User: An arginine sits in a loop near this target's N-terminus, at a site rich in positive charge. The target is the ribonuclease P protein component from an unclassified Parcubacteria group bacterium, and the binder is a 67-residue minibinder.

Target: MLPTRSRLTGRTASFVAKRGRSIGGAILRIKWAPARGPLSRATVVAGLTVSKSAVVRNRLKRQCREALRPLLARISPPINLMVFITKAAIGKSFFELKSELEQLLKKARLI

Starting binder: SELVEVYVAIFEEFLEEAKSYTEALRAAVELIPEAREELSPEEAAEAARIFFKKLEEFRRRHGGHHQ

Structure prediction before any mutation:
Amino acid sequence: MLPTRSRLTGRTASFVAKRGRSIGGAILRIKWAPARGPLSRATVVAGLTVSKSAVVRNRLKRQCREALRPLLARISPPINLMVFITKAAIGKSFFELKSELEQLLKKARLI
Amino acid sequence: SELVEVYVAIFEEFLEEAKSYTEALRAAVELIPEAREELSPEEAAEAARIFFKKLEEFRRRHGGHHQ
């Protein structure tokens, strides 16, 4: 679970989604923009298109947040980050999620 | 809509921390005007519908032991 201070506001998240840089992979997509402050912040999104089951969506978000936590500390410079889970993430292991997150962040040259 | 999913995700994060229905409702009341400014009318209406659906689910979970 990401701490409260690591979360985006609605306006900042909307800006990132509309105007941020974007890179997609097989199971996730990231969008990001420079943060104004010294800390990176992140929100994980799992919409109804991923699953109609709240239990499934909540599990995926939890796994993704846990995978993201150690990577978030390695991001430089500070960014506002959104991670969009796709339905292809259903059934993937924690390590598959973390591996793709790491690959996307490296491709974006953020770690 | 991606933007609707974004606002729903932010609202869900508020719900994870809410200790009462009043706090959950306050989060919705604060986010709806923002959604109206940032999203199209159709998107804002959809976000609001989802917010109220989740508020009812929240009320049920917190009230289910009191029936």
């Amino acid at each position: 679970m990401l701490p409260t201070r690591s979360r985006l506001t609605g306006r900042t998240a909307s800006f990132v989604a509309k105007r941020g840089r974007s890179i997609g992979g097989a199971i996730l997509r990231i969008k990001w923009a420079p943060a104004r402050g010294p800390l990176s912040r992140a929100t994980v999104v799992a919409g109804l298109t991923v699953s109609k089951s709240a239990v499934v969506r909540n599990r995926l978000k939890r796994q993704c947040r846990e995978a993201l936590r150690p990577l978030l500390a390695r991001i430089s410079p500070p960014i506002n980050l959104m991670v969009f889970i796709t339905k292809a993430a259903i059934g993937k292991s924690f390590f598959e999620l973390k591996s793709e997150l790491e690959q996307l962040l490296k491709k974006a040259r953020l770690i | 809509s991606e933007l609707v999913e974004v606002y729903v995700a932010i609202f869900e994060e508020f719900l994870e921390e809410a200790k009462s229905y009043t706090e959950a409702l306050r989060a919705a009341v604060e986010l709806i005007p923002e959604a109206r400014e940032e999203l199209s009318p159709e998107e804002a209406a959809e976000a609001a519908r989802i917010f109220f659906k989740k508020l009812e689910e929240f009320r049920r979970r917190h009230g289910g032991h009191h029936q």

How do they meet?

Model: That arginine is Arg7. The binder's first helix offers it glutamates and lays Val6 against target Ala13, Met82 and Phe84. Glutamates on the second helix face target Arg11 and Lys18. All structures and outcomes here are computed, with no binding measurements behind them.

User: What do the binder substitutions Glu2Ser and Ala9Met do?

Model: This first-helix mutant ranks far lower than the start and has no reliable placement. Serine cannot replace Glu2's salt bridge to target Lys31, and methionine may crowd target Val45, where alanine fits. Either could be responsible.

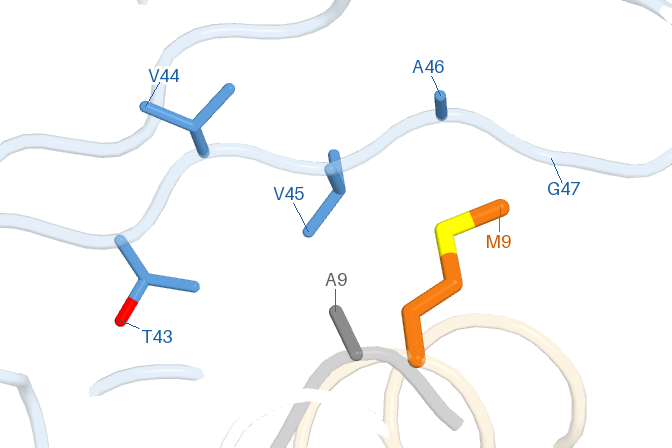
Ala9Met near target Val45 and Ala46, with the old side chain gray, the new one orange and target residues blue. These views use one predicted model apiece and draw its polar contacts as dashes; the discussion ignores those that don't recur across predictions.

User: And Glu34Arg with Lys54Ile?

Model: It is predicted to bind more weakly. Glu34, on the second helix, hydrogen-bonds to the backbone of target Arg11, whereas arginine brings a like charge there. Ile54, on the third, removes a positive charge near target Arg57, but any relief seems insufficient.

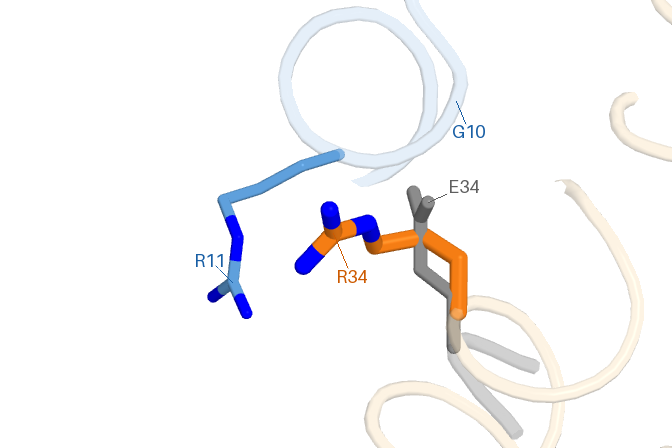
Glu34Arg beside target Gly10 and Arg11.

User: What about Glu13Tyr and Glu38Leu?

Model: The pair ranks far lower, with no dependable bound structure. In the start, Glu13 contacts target Arg7, and Glu38 pairs with target Arg11 and Lys18. Removing two acids probably suits this basic surface poorly.

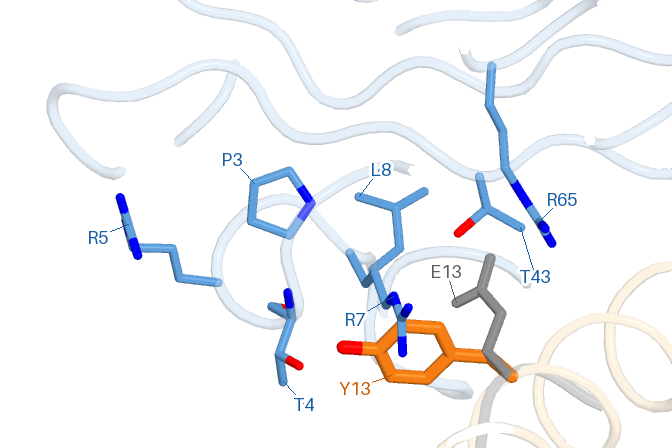
Glu13Tyr, overlaid on the earlier pose, near target Arg7 and Arg65.

User: How does Glu5His with Glu12Gln fare?

Model: Predicted binding is much weaker, and the binder's position is uncertain. Glu5 normally rests on target Gly47, and Glu12 pairs with target Lys61. Neutral glutamine cannot keep that salt bridge, which may contribute.

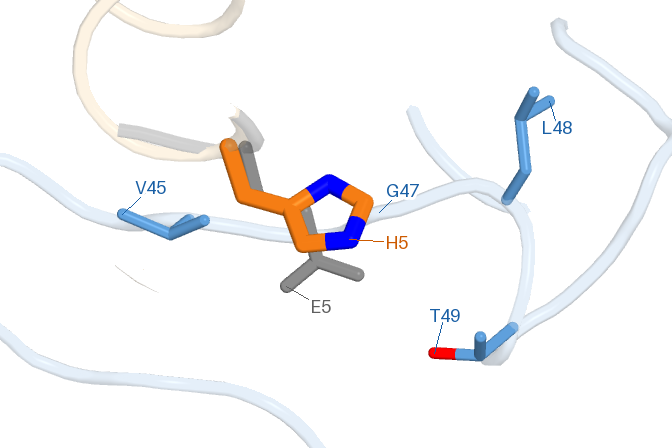
Glu5His, overlaid on the earlier pose, near target Gly47 and Thr49.

User: Glu13Ile with Lys54Arg?

Model: This also ranks far lower, and its contacts are too uncertain to read. An acid disappears beside target Arg7, a plausible cost, while binder position 54 stays positive. The start remains the best design so far.

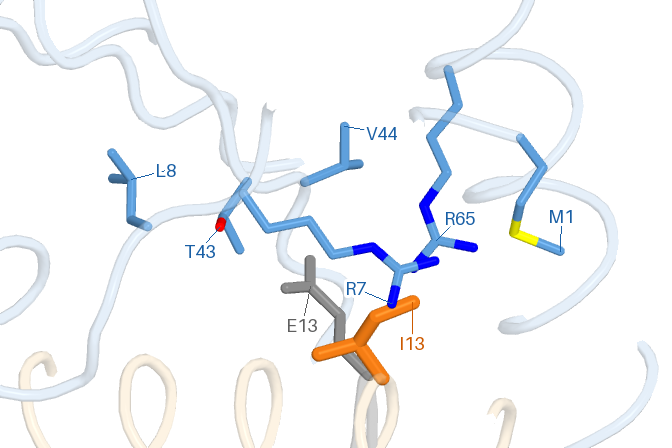
Glu13Ile, overlaid on the earlier pose, near target Arg7 and Arg65.

User: What happens with Phe14Asp and Glu57Ala?

Model: The mutant ranks higher and becomes the best design so far. Neither original residue touches the target consistently, nor does Ala57, but Asp14 forms a salt bridge with target Arg7. That added attraction is a likely reason, though neither substitution is tested alone.

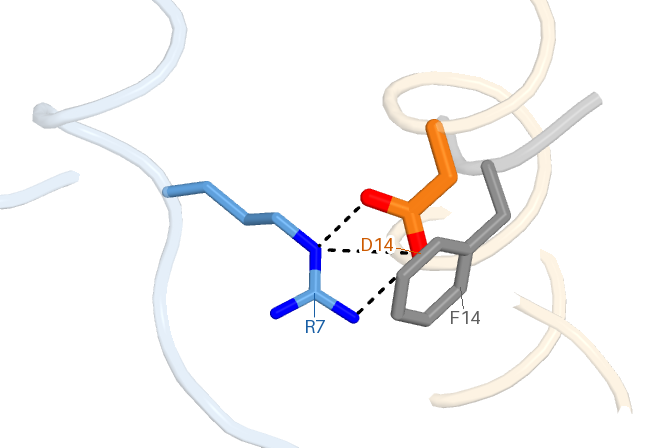
Phe14Asp beside target Arg7.

User: From there, Tyr7Phe and Glu17Asp?

Model: Tighter binding is predicted, so both carry forward. Phe7 still lies against target Gly10 but lacks the hydroxyl that hydrogen-bonds to that residue and to target Ser14. Binder Glu38 now bonds to that serine. Position 17 trades contact with target Thr4 for a salt bridge to Arg7, which may outweigh the lost bonds.

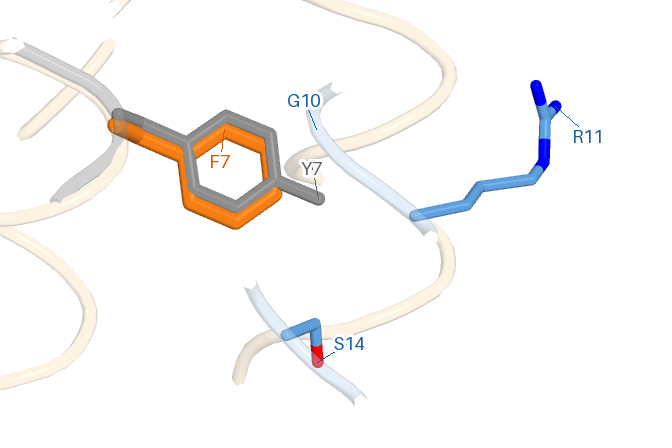
Tyr7Phe near target Gly10, Arg11 and Ser14.

User: What of Glu5Tyr with Glu13Asp?

Model: It ranks lower and is set aside. Tyr5 keeps the contact with target Gly47 and adds Leu48. Asp13 stays against target Arg7, leaves Thr43 and pairs with Arg65. These contacts do not explain the drop.

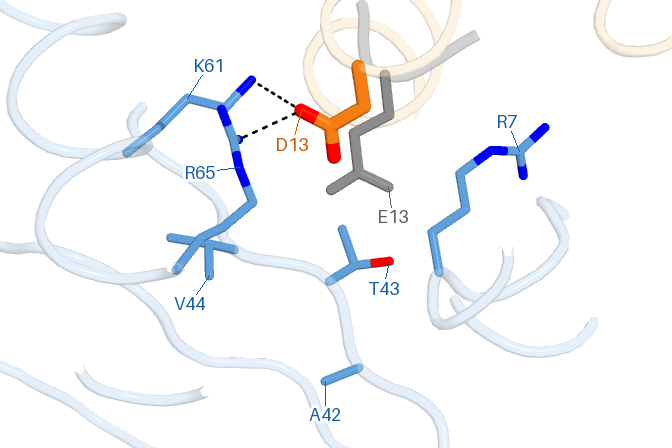
Glu13Asp among target Arg7, Thr43, Lys61 and Arg65.

User: Phe7Ser and Glu34Phe?

Model: Together they are expected to bind much more weakly. Ser7 no longer reaches target Gly10. Phe34 touches that glycine but gives up glutamate's hydrogen bonds to the target backbone and its salt bridge with Arg11. Both losses could matter.

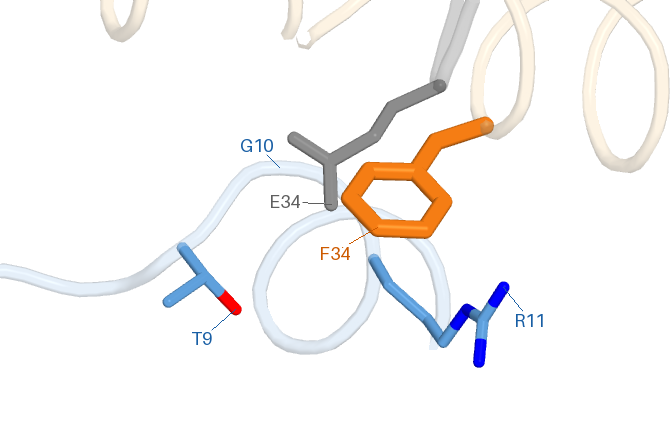
Glu34Phe near target Thr9, Gly10 and Arg11.

User: How about Ala9Asn with Ile10Leu?

Model: The ranking is essentially unchanged, so neither is kept. Asn9 retains alanine's contact with target Val45 and adds hydrogen bonds to target Thr43, Lys61 and the Val44 backbone. Leu10 settles against Thr43, which isoleucine only grazes. Extra contacts do not guarantee a gain.

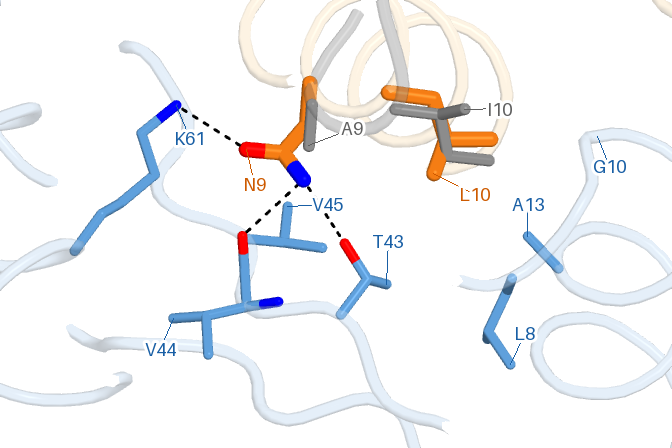
Ile10Leu and Ala9Asn near target Thr43, Val44, Val45 and Lys61.

User: And Glu2Lys with Glu12Ala?

Model: This mutant ranks far lower. In the best design so far, Glu2 pairs with target Arg29 and Lys31 and rests on Phe84, while Lys2 holds none of these. Ala12 loses the salt bridge to target Lys61. Reversing one charge and deleting another probably erodes the attraction.

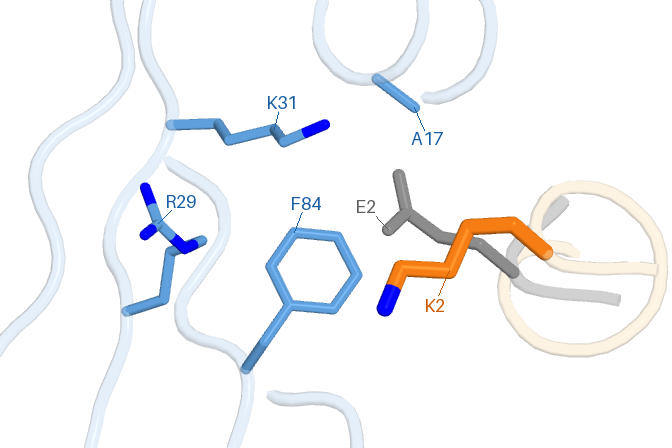
Glu2Lys near target Arg29, Lys31 and Phe84.

User: What do Ala9Ser and Glu13Asp give?

Model: They rank higher, making this the best design so far. Ser9 stays against target Val45 and hydrogen-bonds to target Lys61 and the Ala46 backbone. Asp13 exchanges contacts with target Arg7 and Thr43 for salt bridges to Lys61 and Arg65. Binder Glu12 gains target Arg57, and binder Glu16 moves from target Arg65 to Asn58. This polar network may explain the gain, but Glu13Asp ranks lower alongside Glu5Tyr, so it cannot take the credit alone.

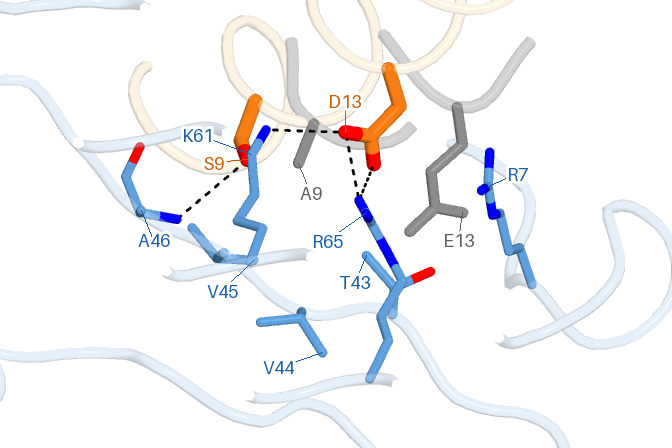
Glu13Asp and Ala9Ser near target Val45, Ala46, Lys61 and Arg65.

User: On that design, Glu5Asp with Asp17Glu?

Model: Predicted binding stays about level, and neither is adopted. Asp5 touches target Gly47 but loses Glu5's hydrogen bond to target Thr49. Glu17 keeps the pairing with target Arg7 and adds a hydrogen bond to Thr4, perhaps compensating.

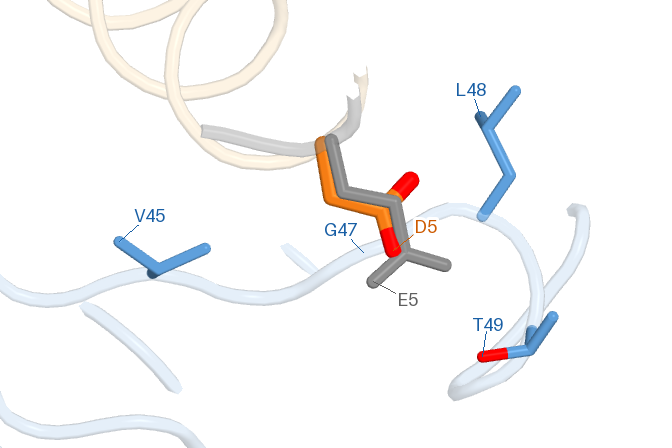
Glu5Asp near target Gly47 and Thr49.

User: And Val6Ile with Asp17Glu?

Model: The mutant ranks about the same and is not kept. Ile6 covers target Val45, Met82 and Phe84 just as valine does, suggesting this hydrophobic patch accepts either. Glu17 again reaches target Thr4 and Arg7.

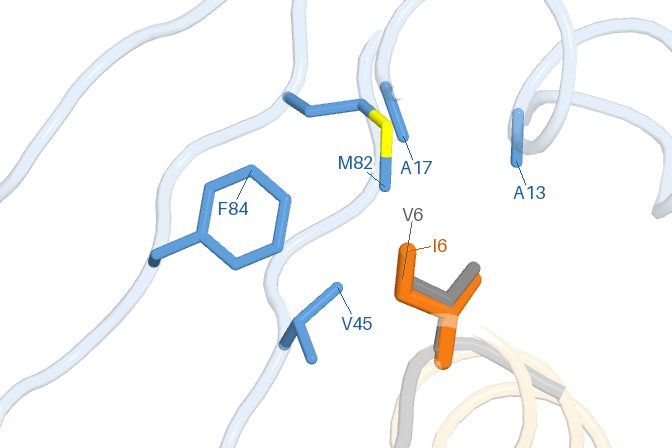
Val6Ile against target Val45, Met82 and Phe84.

User: What about Glu5Asp with Glu12Asp?

Model: Weaker binding is predicted. Asp5 again misses target Thr49, Asp12 loses the salt bridges to target Arg57 and Lys61, and binder Glu16 lets go of target Asn58. The charges are unchanged, so reach probably matters, particularly at position 12.

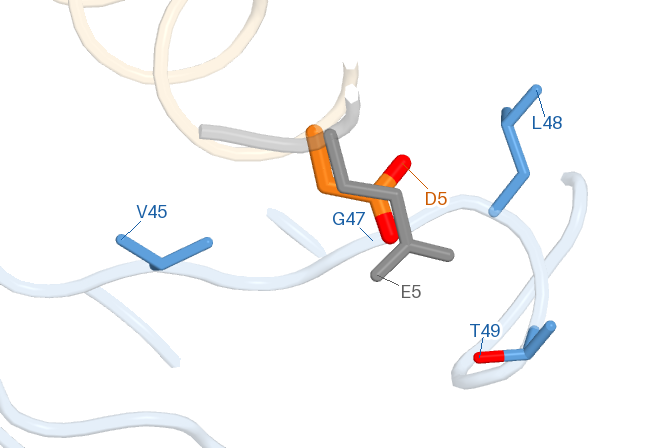
Glu5Asp beside target Val45, Gly47 and Thr49.

User: Glu5Ser and Ile10His?

Model: There is little difference in rank, and the best design so far stands. Ser5 only brushes the target and loses the Thr49 bond. His10 engages target Arg7 and Thr43, where isoleucine makes little contact. That may offset the loss of salt bridges from binder Glu12 to target Lys61 and binder Asp17 to target Arg7.

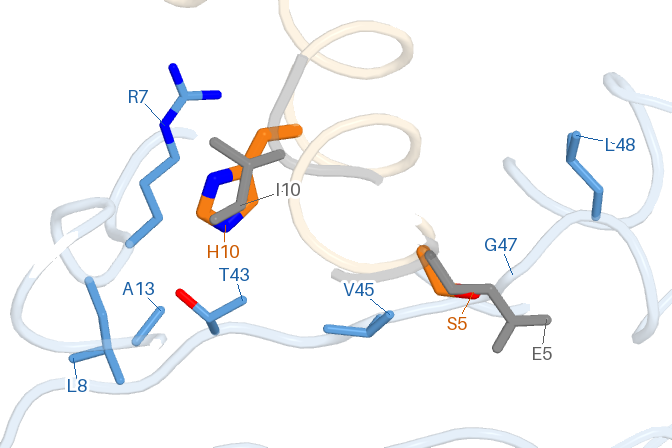
Ile10His and Glu5Ser near target Arg7, Thr43 and Gly47.

User: How does Glu5His with Asp13Glu compare?

Model: It ranks lower. His5 keeps the contact with target Gly47 but not the bond to Thr49. Glu13 still pairs with target Arg65 but loses Lys61. Either loss could account for the decline.

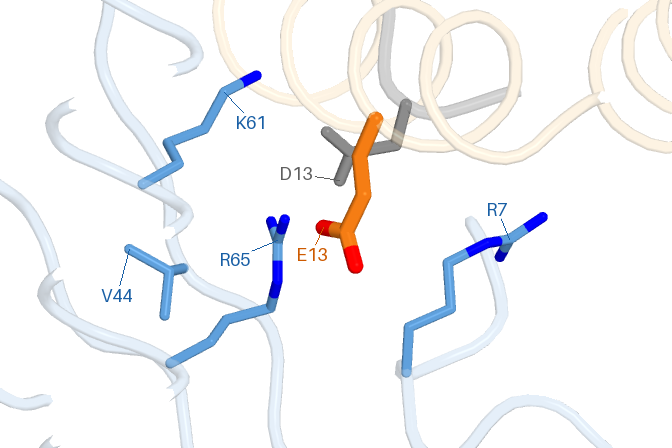
Asp13Glu near target Arg7, Lys61 and Arg65.

User: Which design is best overall?

Model: The one carrying Tyr7Phe, Ala9Ser, Glu13Asp, Phe14Asp, Glu17Asp and Glu57Ala. It ranks far higher than the start, and its interface is confidently predicted.

Final binder: SELVEVFVSIFEDDLEDAKSYTEALRAAVELIPEAREELSPEEAAEAARIFFKKLEAFRRRHGGHHQ

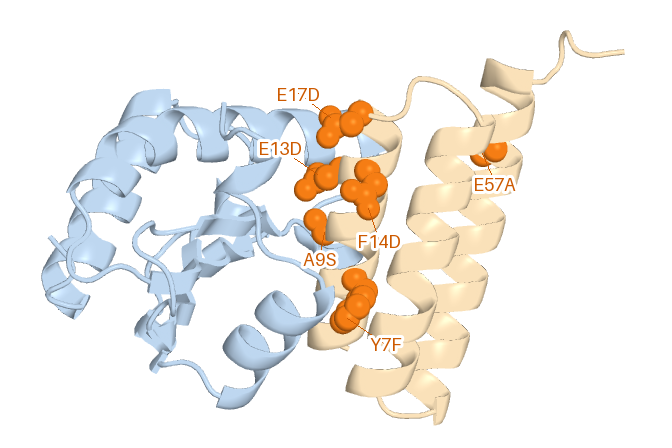
The final complex, with the target pale blue, the binder pale orange and side chains that differ from the start as orange spheres.

User: What does this target want from a binder?

Model: The predictions favor acids matched to the target's basic residues, around a small hydrophobic center. On the first helix, Glu2 meets target Lys31, Glu12 meets Arg57 and Lys61, Asp13 meets Lys61 and Arg65, and either acid at position 17 meets Arg7. Asp14 arrives with a gain but has no steady contact in the final complex. On the second helix, Glu34, Glu37 and Glu38 hold the stretch around target Arg11 and Lys18.

In the center, the predictions favor valine or isoleucine at binder position 6, phenylalanine at 7 and a small hydrogen-bonding residue such as serine at 9, while position 10 is tolerant. They disfavor removing or reversing the charges at 2, 12, 13, 34 and 38, shortening Glu12, and placing rings at 5 or methionine at 9. Because the substitutions come in pairs, each of these single-position preferences is an inference.